User: Which surface of Streptomyces ribosomal protein L7/L12 does this nanobody cover?

Target, possibly one domain of the protein: MAEPVTYAVLICDDEPYAALLTQVGGRSLDVVRVVRRLTGLSLSYSKLLVSRAPVIVLDGLPRDMAEAAVSDLVAAGAEAEVRAGSWTGLPASGDSLG

Starting nanobody: EVQLVESGGGLVQTGGSLRLSCTASGSPVRYLTMGWYRQVPGTQYELVAGINILGYTRYEDSVKGRFTISRDNAKNTLYLQMNSLKPEDTGMYYCAGYDIARLEWSWGQGTQVTVSS

The predicted pose of the binder on its target:
């Protein structure tokens, strides 16, 4: 079955999920290629992102898209997991901001 | 290092509109997960709207249908279009961004929005 169209991806009332890259593994170039494809970042930014593992590669996803991203990362030789419940890098509500 | 500068706040009557701007330097906005937060003095900050690097958006329930987050990659600017403003929307509005490749958070200094009855 084809992936949902762009409209369905851009409107999400469900709890968001993230793809967390926990370890790069021994095939780092393959992992970088997957990250570049998944994120649309440049090669240099994708290499930098991968070098920061453990790192959230994508956030704000429907669950099935997060699972697919993790599957792609694992197939490239990485360790990765689906994580629920937050936007990457944006703090939750809190008492102070810097 | 990413720097964020907000503008566009002001005093507006109930039912009015404002557009907030957040101009970034140090990174393209398309590489940032970004959001708008607001705070009424003496309260916690709350996320009003967010947009990730793929363009997924999320809104606090109280602003859905009235506020629209967007970005203009050519101007390196994040926007919040605020329509049908209510007095409860009054507060200091902050732009926030996360550079996923550098693992760095940045916050602006805020722009005041005051909605009179």
């Amino acid at each position: 079955m084809a992936e949902p169209v762009t409209y369905a991806v851009l409107i999400c009332d469900d709890e968001p999920y993230a793809a967390l890259l926990t370890q790069v593994g021994g095939r780092s170039l393959d992992v970088v290629r997957v990250v570049r494809r998944l994120t649309g970042l440049s090669l240099s930014y994708s290499k930098l992102l991968v070098s920061r593992a453990p790192v959230i590669v994508l956030d704000g996803l429907p669950r099935d898209m997060a699972e697919a991203a993790v599957s792609d990362l694992v197939a490239a030789g990485a360790e990765a997991e689906v994580r629920a419940g937050s936007w990457t890098g944006l703090p939750a509500s809190g008492d102070s901001l810097g | 290092e990413v720097q964020l500068v907000e503008s566009g706040g002001g005093l507006v009557q109930t039912g009015g509109s404002l557009r907030l701007s957040c101009t970034a330097s140090g990174s393209p906005v398309r590489y940032l997960t970004m959001g708008w937060y607001r705070q009424v003095p003496g309260t916690q900050y709350e996320l009003v709207a967010g947009i990730n690097i793929l363009g997924y958006t999320r809104y606090e329930d109280s602003v859905k249908g009235r506020f629209t987050i967007s970005r203009d990659n050519a101007k390196n600017t994040l926007y919040l279009q605020m329509n049908s403003l209510k007095p409860e929307d009054t507060g200091m509005y902050y732009c926030a961004g996360y550079d996923i490749a550098r693992l760095e958070w940045s916050w602006g200094q805020g722009t005041q929005v005051t909605v009179s009855s």

Expert: It covers a largely hydrophobic patch around target Leu41, Tyr45 and Leu49, the strand from Leu58 to Leu61, an acidic loop at Asp13 and Asp14, and the tail from Trp87 to Leu97. The structures are computer models, and every effect on binding is predicted from them rather than measured. Numbering runs sequentially along each chain, without an antibody scheme.

User: What does arginine in place of Tyr98 do in the binder's CDR3?

Expert: The tyrosine rests against target Gly89. Predicted binding is essentially unchanged. Arginine forms a salt bridge with target Asp59, while binder Leu103 leaves target Arg52, so gains and losses may cancel.

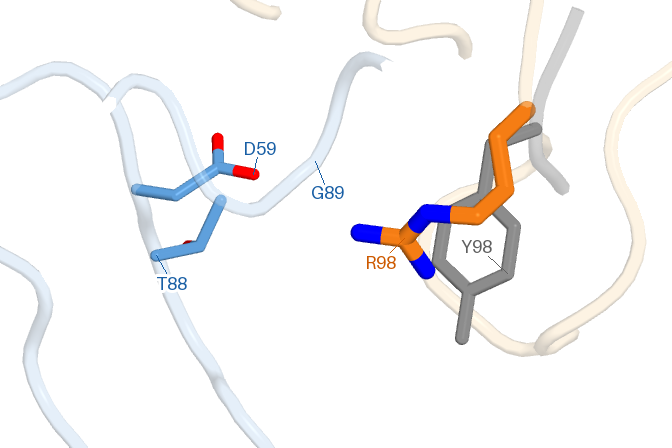
Arginine (orange) in place of Tyr98 (gray), with target Asp59, Thr88 and Gly89 in blue. In every panel, a dashed line is a polar contact in that particular model; the text counts only contacts that most of the models share.

User: And leucine in place of Met34, in CDR1?

Expert: Methionine only grazes target Leu90. Predicted affinity holds steady. Leucine makes no lasting target contact, suggesting there is little here to lose.

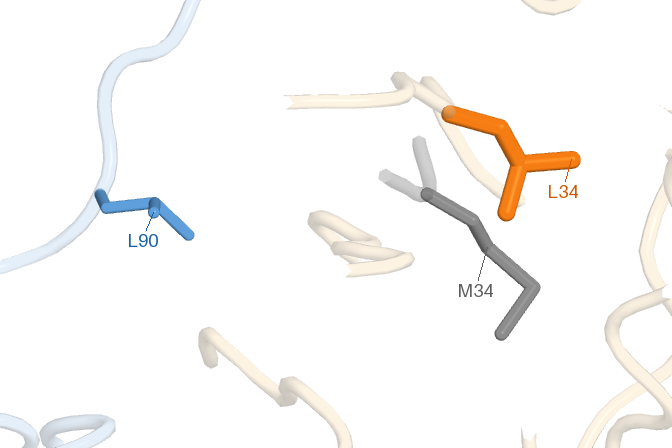
Leucine in place of Met34, near target Leu90.

User: What about aspartate in place of Ser27?

Expert: This CDR1 serine brushes target Tyr45. The modelled interface is about as good as before. Aspartate hydrogen-bonds to that tyrosine, perhaps just replacing a bond to water.

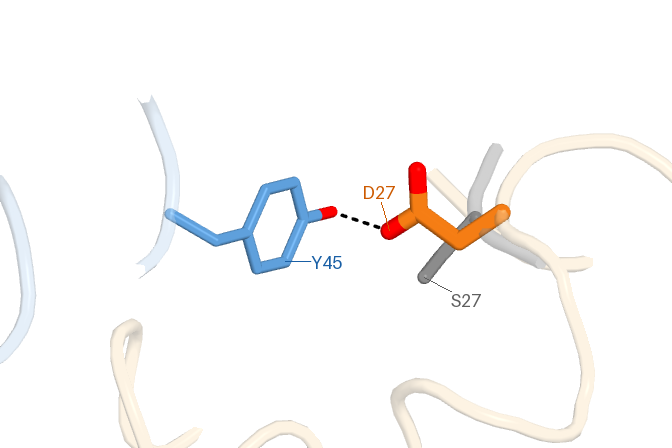
Aspartate in place of Ser27, beside target Tyr45.

User: Glycine in place of Ala101?

Expert: This CDR3 alanine sits against target Tyr45 and Leu48. Predicted binding stays level. Those contacts fade without the methyl group, but binder Tyr56 reaches target Met65, which may compensate.

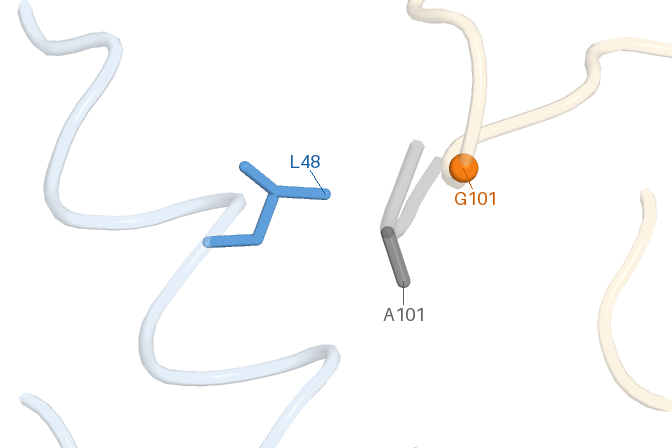
Glycine in place of Ala101, near target Leu48, with the old binder overlaid on the new pose.

User: How does aspartate in place of Asn52 fare in CDR2?

Expert: Asparagine hydrogen-bonds to the backbone of target Asp59 and touches target Trp87. The swap is predicted to weaken binding, and no reliable bound arrangement emerges. Aspartate cannot donate a hydrogen bond as the amide can, and its charge may repel target Asp59.

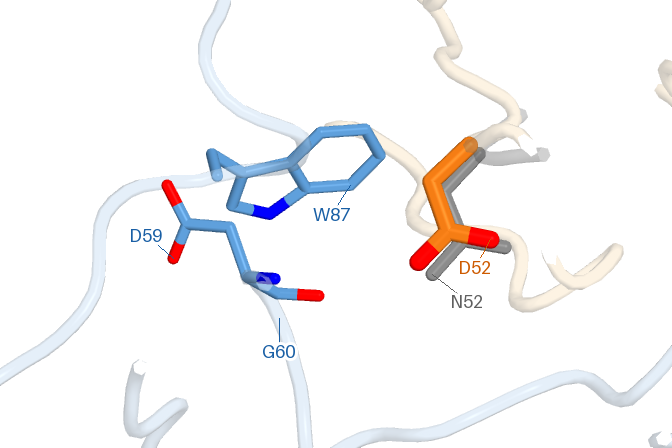
Aspartate in place of Asn52, with target Asp59, Gly60 and Trp87.

User: Leucine in place of Ala96?

Expert: At the base of CDR3, alanine hardly reaches target Leu90. Predicted affinity is much the same. Leucine meets target Leu90, Pro91 and Leu97, but binder Trp107 loses target Pro91 and binder Arg58 loses target Pro16, so the packing seems merely redistributed.

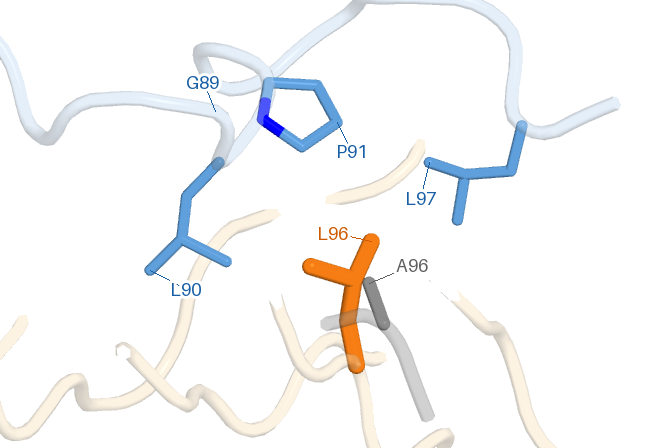
Leucine in place of Ala96, among target Leu90, Pro91 and Leu97.

User: What happens with phenylalanine in place of Leu54?

Expert: This CDR2 leucine nestles against target Thr39 and Leu58. The modelled interface deteriorates, and the nanobody cannot be placed with confidence. The rigid ring is probably too bulky for that spot.

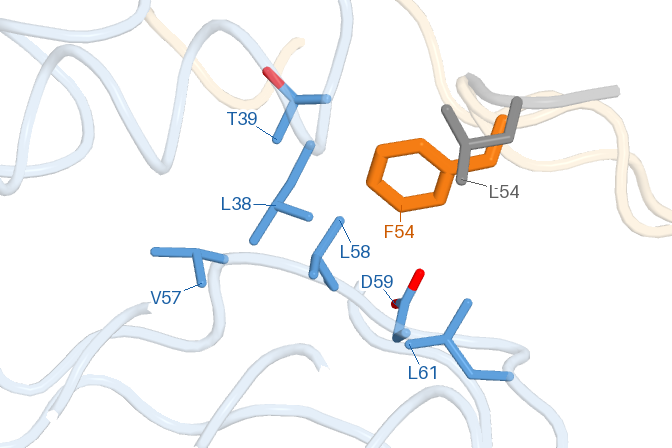
Phenylalanine in place of Leu54, with target Leu38, Thr39 and Leu58.

User: Lysine in place of Arg58?

Expert: This CDR2 arginine hydrogen-bonds to the backbone of target Asp14 and lies against target Pro16 and Trp87. Predicted binding is about the same. Lysine retains only the tryptophan contact, so the others appear dispensable in this setting.

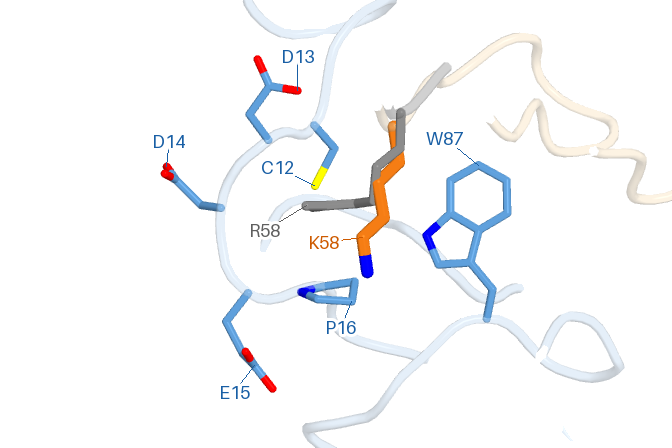
Lysine in place of Arg58, near target Asp14, Pro16 and Trp87.

User: Suppose a design combines phenylalanine in place of Tyr56, glycine in place of Ala101 and aspartate in place of Arg102?

Expert: In CDR2, Tyr56 covers target Leu61 and Pro62. In CDR3, Ala101 meets target Tyr45 and Leu48, while Arg102 skims both and target Arg52. Predicted affinity shows no clear change. Phenylalanine adds target Met65, and target Arg52 gains a hydrogen bond to the glycine backbone and a salt bridge to aspartate. The cost of stripping water from these polar groups may offset the gains.

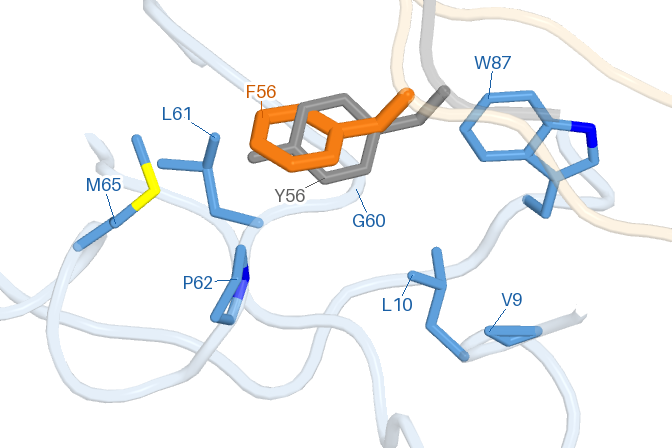
Phenylalanine in place of Tyr56, with target Leu61, Pro62 and Met65.

User: Threonine in place of Ile51?

Expert: This CDR2 isoleucine makes glancing contact with target Trp87. The modelled interface neither improves nor deteriorates. Threonine is just as peripheral, which likely explains the tolerance.

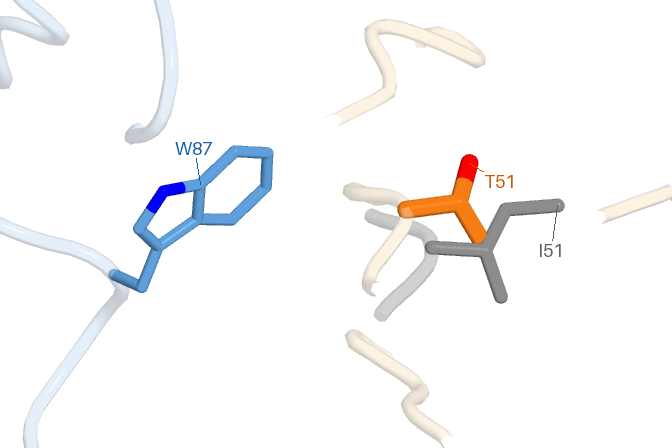
Threonine in place of Ile51, near target Trp87.

User: What about histidine in place of Tyr31, phenylalanine in place of Leu54 and methionine in place of Arg58?

Expert: Tyr31, in CDR1, touches target Leu41 and Tyr45 and hydrogen-bonds to the backbone of target Ser42. Leu54 meets target Thr39 and Leu58, and Arg58 spans target Asp14, Pro16 and Trp87. This design is expected to be a weaker binder, and its placement is uncertain. Phenylalanine is already unfavorable alone and may contribute, but the other swaps' effects cannot be separated. The starting nanobody remains the best design so far.

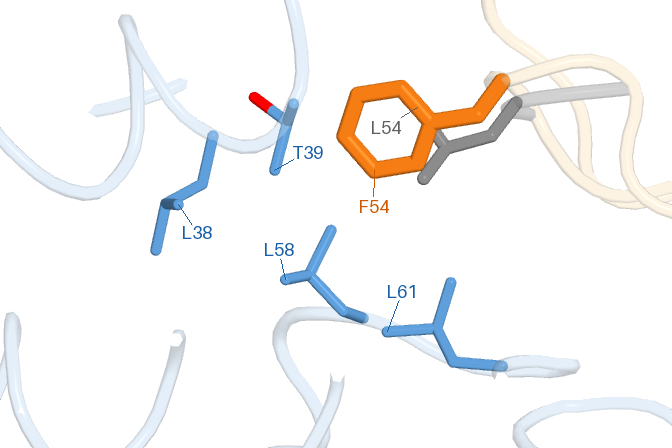
Phenylalanine in place of Leu54, with target Thr39, Leu58 and Leu61.

User: And asparagine in place of Thr33, valine in place of Leu54 and valine in place of Ile100?

Expert: Thr33 in CDR1 touches target Leu90, Leu54 meets target Thr39 and Leu58, and Ile100 in CDR3 leans on target Leu41 and Leu49. Predicted affinity increases, making this the best design so far, and all three swaps carry forward.

Asn33 keeps target Leu90, Val54 keeps target Leu58, and Val100 only grazes its former partners. Elsewhere, binder Arg30 hydrogen-bonds to the backbone of target Gly40, and binder Trp105 reaches target Leu97. Shorter side chains may let the loops settle more comfortably, though no single swap can take the credit.

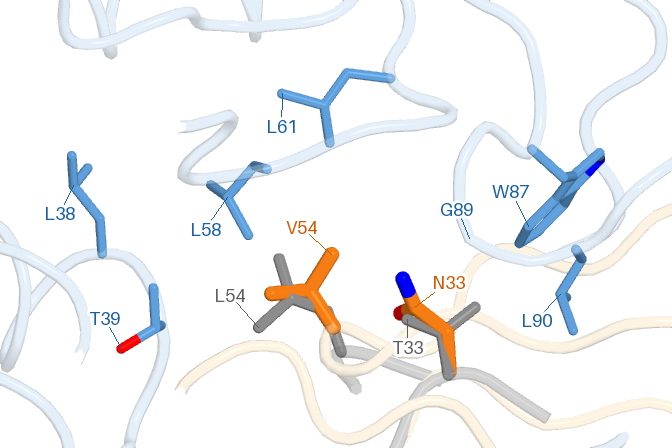
Valine in place of Leu54 and asparagine in place of Thr33, with target Thr39, Leu58 and Leu90.

User: On that design, what does phenylalanine in place of Trp105 do?

Expert: This CDR3 tryptophan lies across target Leu90, Pro91 and Leu97. The modelled interface improves, and the swap is kept. Phenylalanine retains both leucines, although binder Leu103 loses target Arg52. The smaller, wholly nonpolar ring may fit the hydrophobic tail better.

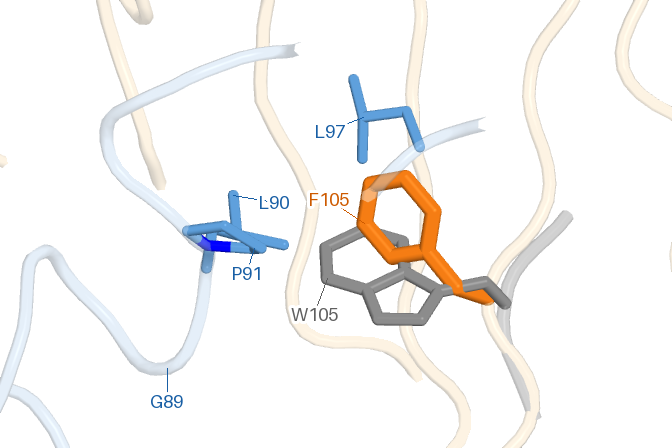
Phenylalanine in place of Trp105, among target Leu90, Pro91 and Leu97.

User: How about leucine in place of Val54, tyrosine in place of Arg102 and tryptophan in place of Phe105?

Expert: In the best design so far, Val54 touches target Thr39 and Leu58, Arg102 rests on and hydrogen-bonds to target Tyr45, and Phe105 meets target Leu90 and Leu97. Predicted binding is reduced. Leucine keeps valine's partners, tyrosine touches target Tyr45 and Leu48 without the hydrogen bond, and tryptophan misses target Leu97. Undoing the favorable phenylalanine swap plausibly explains part of the loss.

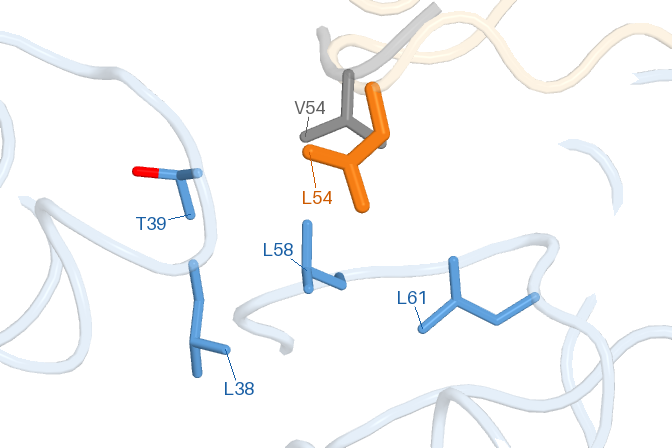
Leucine in place of Val54, beside target Thr39 and Leu58.

User: Serine in place of Gly50?

Expert: This CDR2 glycine lies just within reach of target Trp87 and Thr88. Predicted affinity decreases. Serine brushes target Leu90, while binder Leu47 and Arg58 lose target Trp87 and binder Asn52 loses target Thr88. Even a small side chain seems to displace the tail, outweighing new contacts with target Asp59, Asp95 and Ser96.

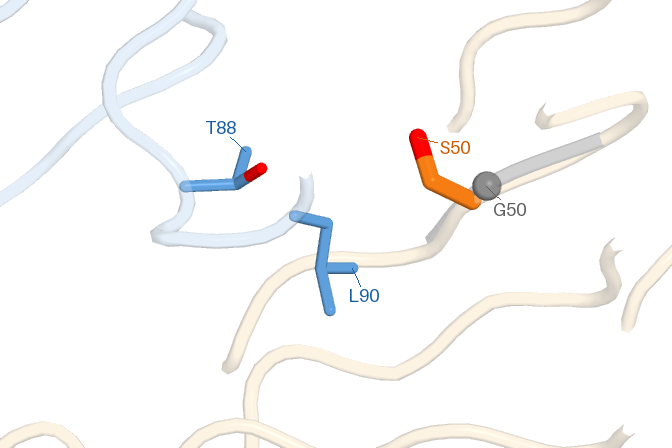
Serine in place of Gly50, near target Thr88 and Leu90.

User: Lysine in place of Ala101?

Expert: Alanine now sits among target Tyr45, Leu48 and Leu49, its backbone hydrogen-bonded to target Arg52. Predicted binding is sharply reduced, with no trustworthy bound structure. A long, positive side chain probably crowds this hydrophobic patch and may repel the arginine.

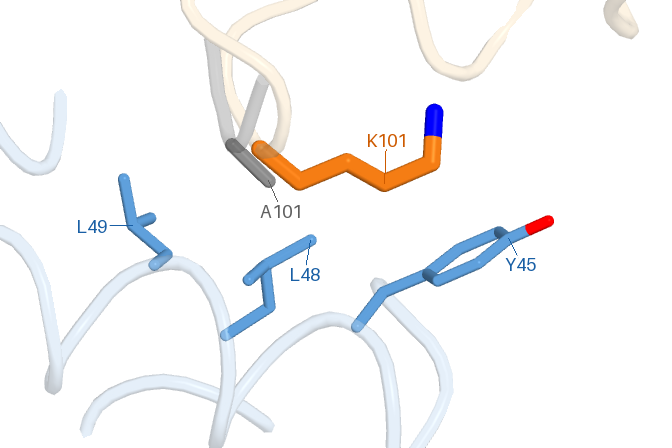
Lysine in place of Ala101, with target Tyr45, Leu48 and Leu49.

User: Isoleucine in place of Thr57?

Expert: This CDR2 threonine touches target Tyr7 and pairs backbone to backbone with target Leu10 and Cys12. The swap is predicted to strengthen binding and joins the best design so far. Isoleucine preserves those hydrogen bonds and meets target Ile11, though binder Ala101 loses target Leu49. Like threonine, it is beta-branched and suits an extended backbone, but its hydrocarbon side chain likely matches the nonpolar neighbor better.

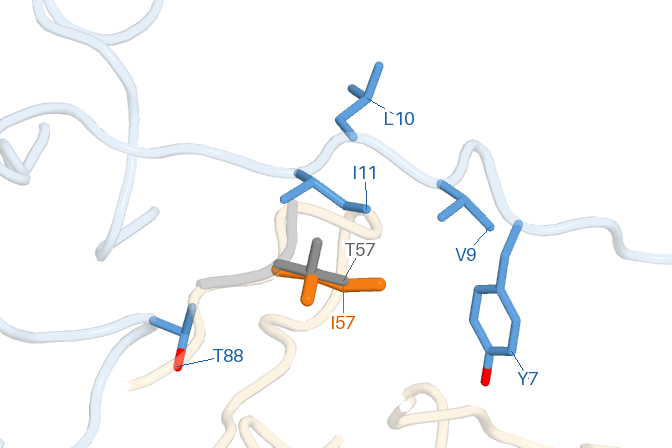
Isoleucine in place of Thr57, with target Tyr7, Leu10 and Ile11.

User: Proline in place of Ala101?

Expert: Alanine still contacts target Tyr45 and Leu48, with its backbone bonded to target Arg52. Predicted affinity scarcely moves, so alanine stays. Proline meets target Leu41 and Tyr45 without that bond, while binder Val100 gains target Leu49 and binder Leu103 gains target Val55. The added packing may balance the loss.

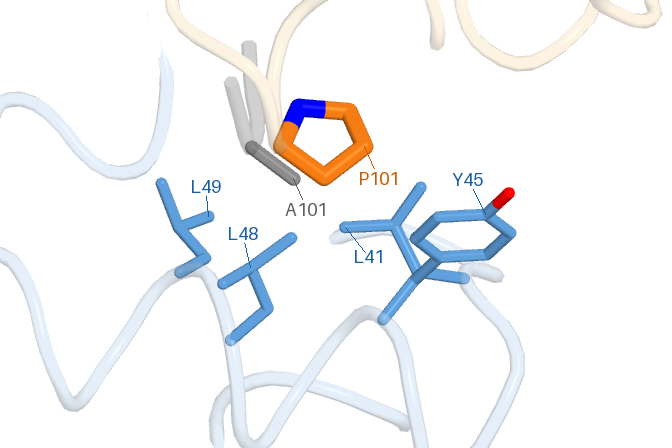
Proline in place of Ala101, among target Leu41, Tyr45, Leu48 and Leu49.

User: Phenylalanine in place of Tyr59?

Expert: This CDR2 tyrosine rests on target Ile11. Predicted binding is effectively unchanged, and the swap is not kept. Phenylalanine holds the same contact and binder Ile57 picks up target Tyr7. The hydroxyl appears to matter little.

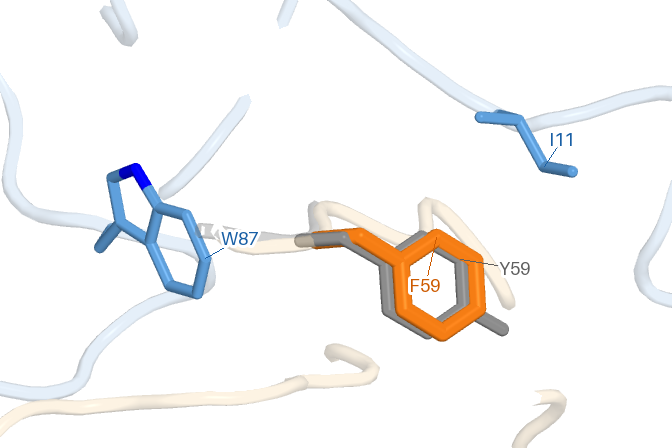
Phenylalanine in place of Tyr59, near target Ile11 and Trp87.

User: Which design is best overall?

Expert: The one carrying Asn33, Val54, Ile57, Val100 and Phe105, which is expected to be a much stronger binder than the starting nanobody and has a confidently modelled interface.

Its sequence: EVQLVESGGGLVQTGGSLRLSCTASGSPVRYLNMGWYRQVPGTQYELVAGINIVGYIRYEDSVKGRFTISRDNAKNTLYLQMNSLKPEDTGMYYCAGYDVARLEFSWGQGTQVTVSS

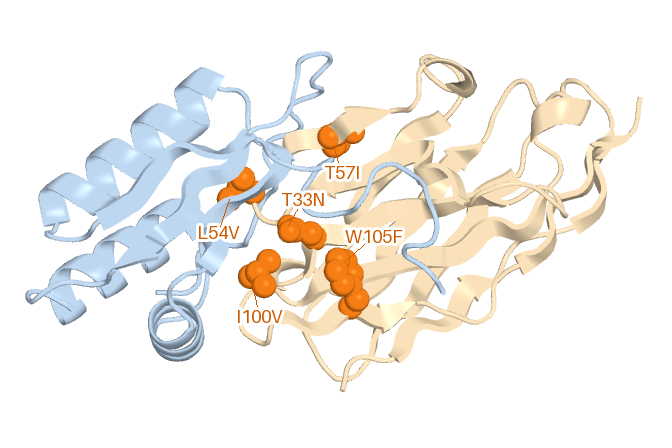
The whole complex, with the target pale blue, the binder pale orange and side chains that differ from the start as orange spheres.

User: What does this target want from a binder?

Expert: The predictions favor compact hydrophobic side chains around a set of backbone hydrogen bonds. In CDR2, that means isoleucine at 57 along target Leu10 to Cys12, a neutral amide at 52 for the backbone of target Asp59, a modest aliphatic residue at 54, and aromatic rings at 56 and 59.

The target's tail suits phenylalanine at binder position 105 and glycine at 50, supported by framework Tyr37, Tyr45, Leu47 and Trp107. The patch around target Leu41 and Tyr45 takes binder Tyr31, Val100 and a small residue at 101, where alanine, glycine and proline are all tolerated.

The predictions argue against aspartate at binder position 52, phenylalanine at 54, serine at 50 and especially lysine at 101. Designs with added salt bridges show no clear predicted gain, so close fit appears to matter more here than extra charge pairs.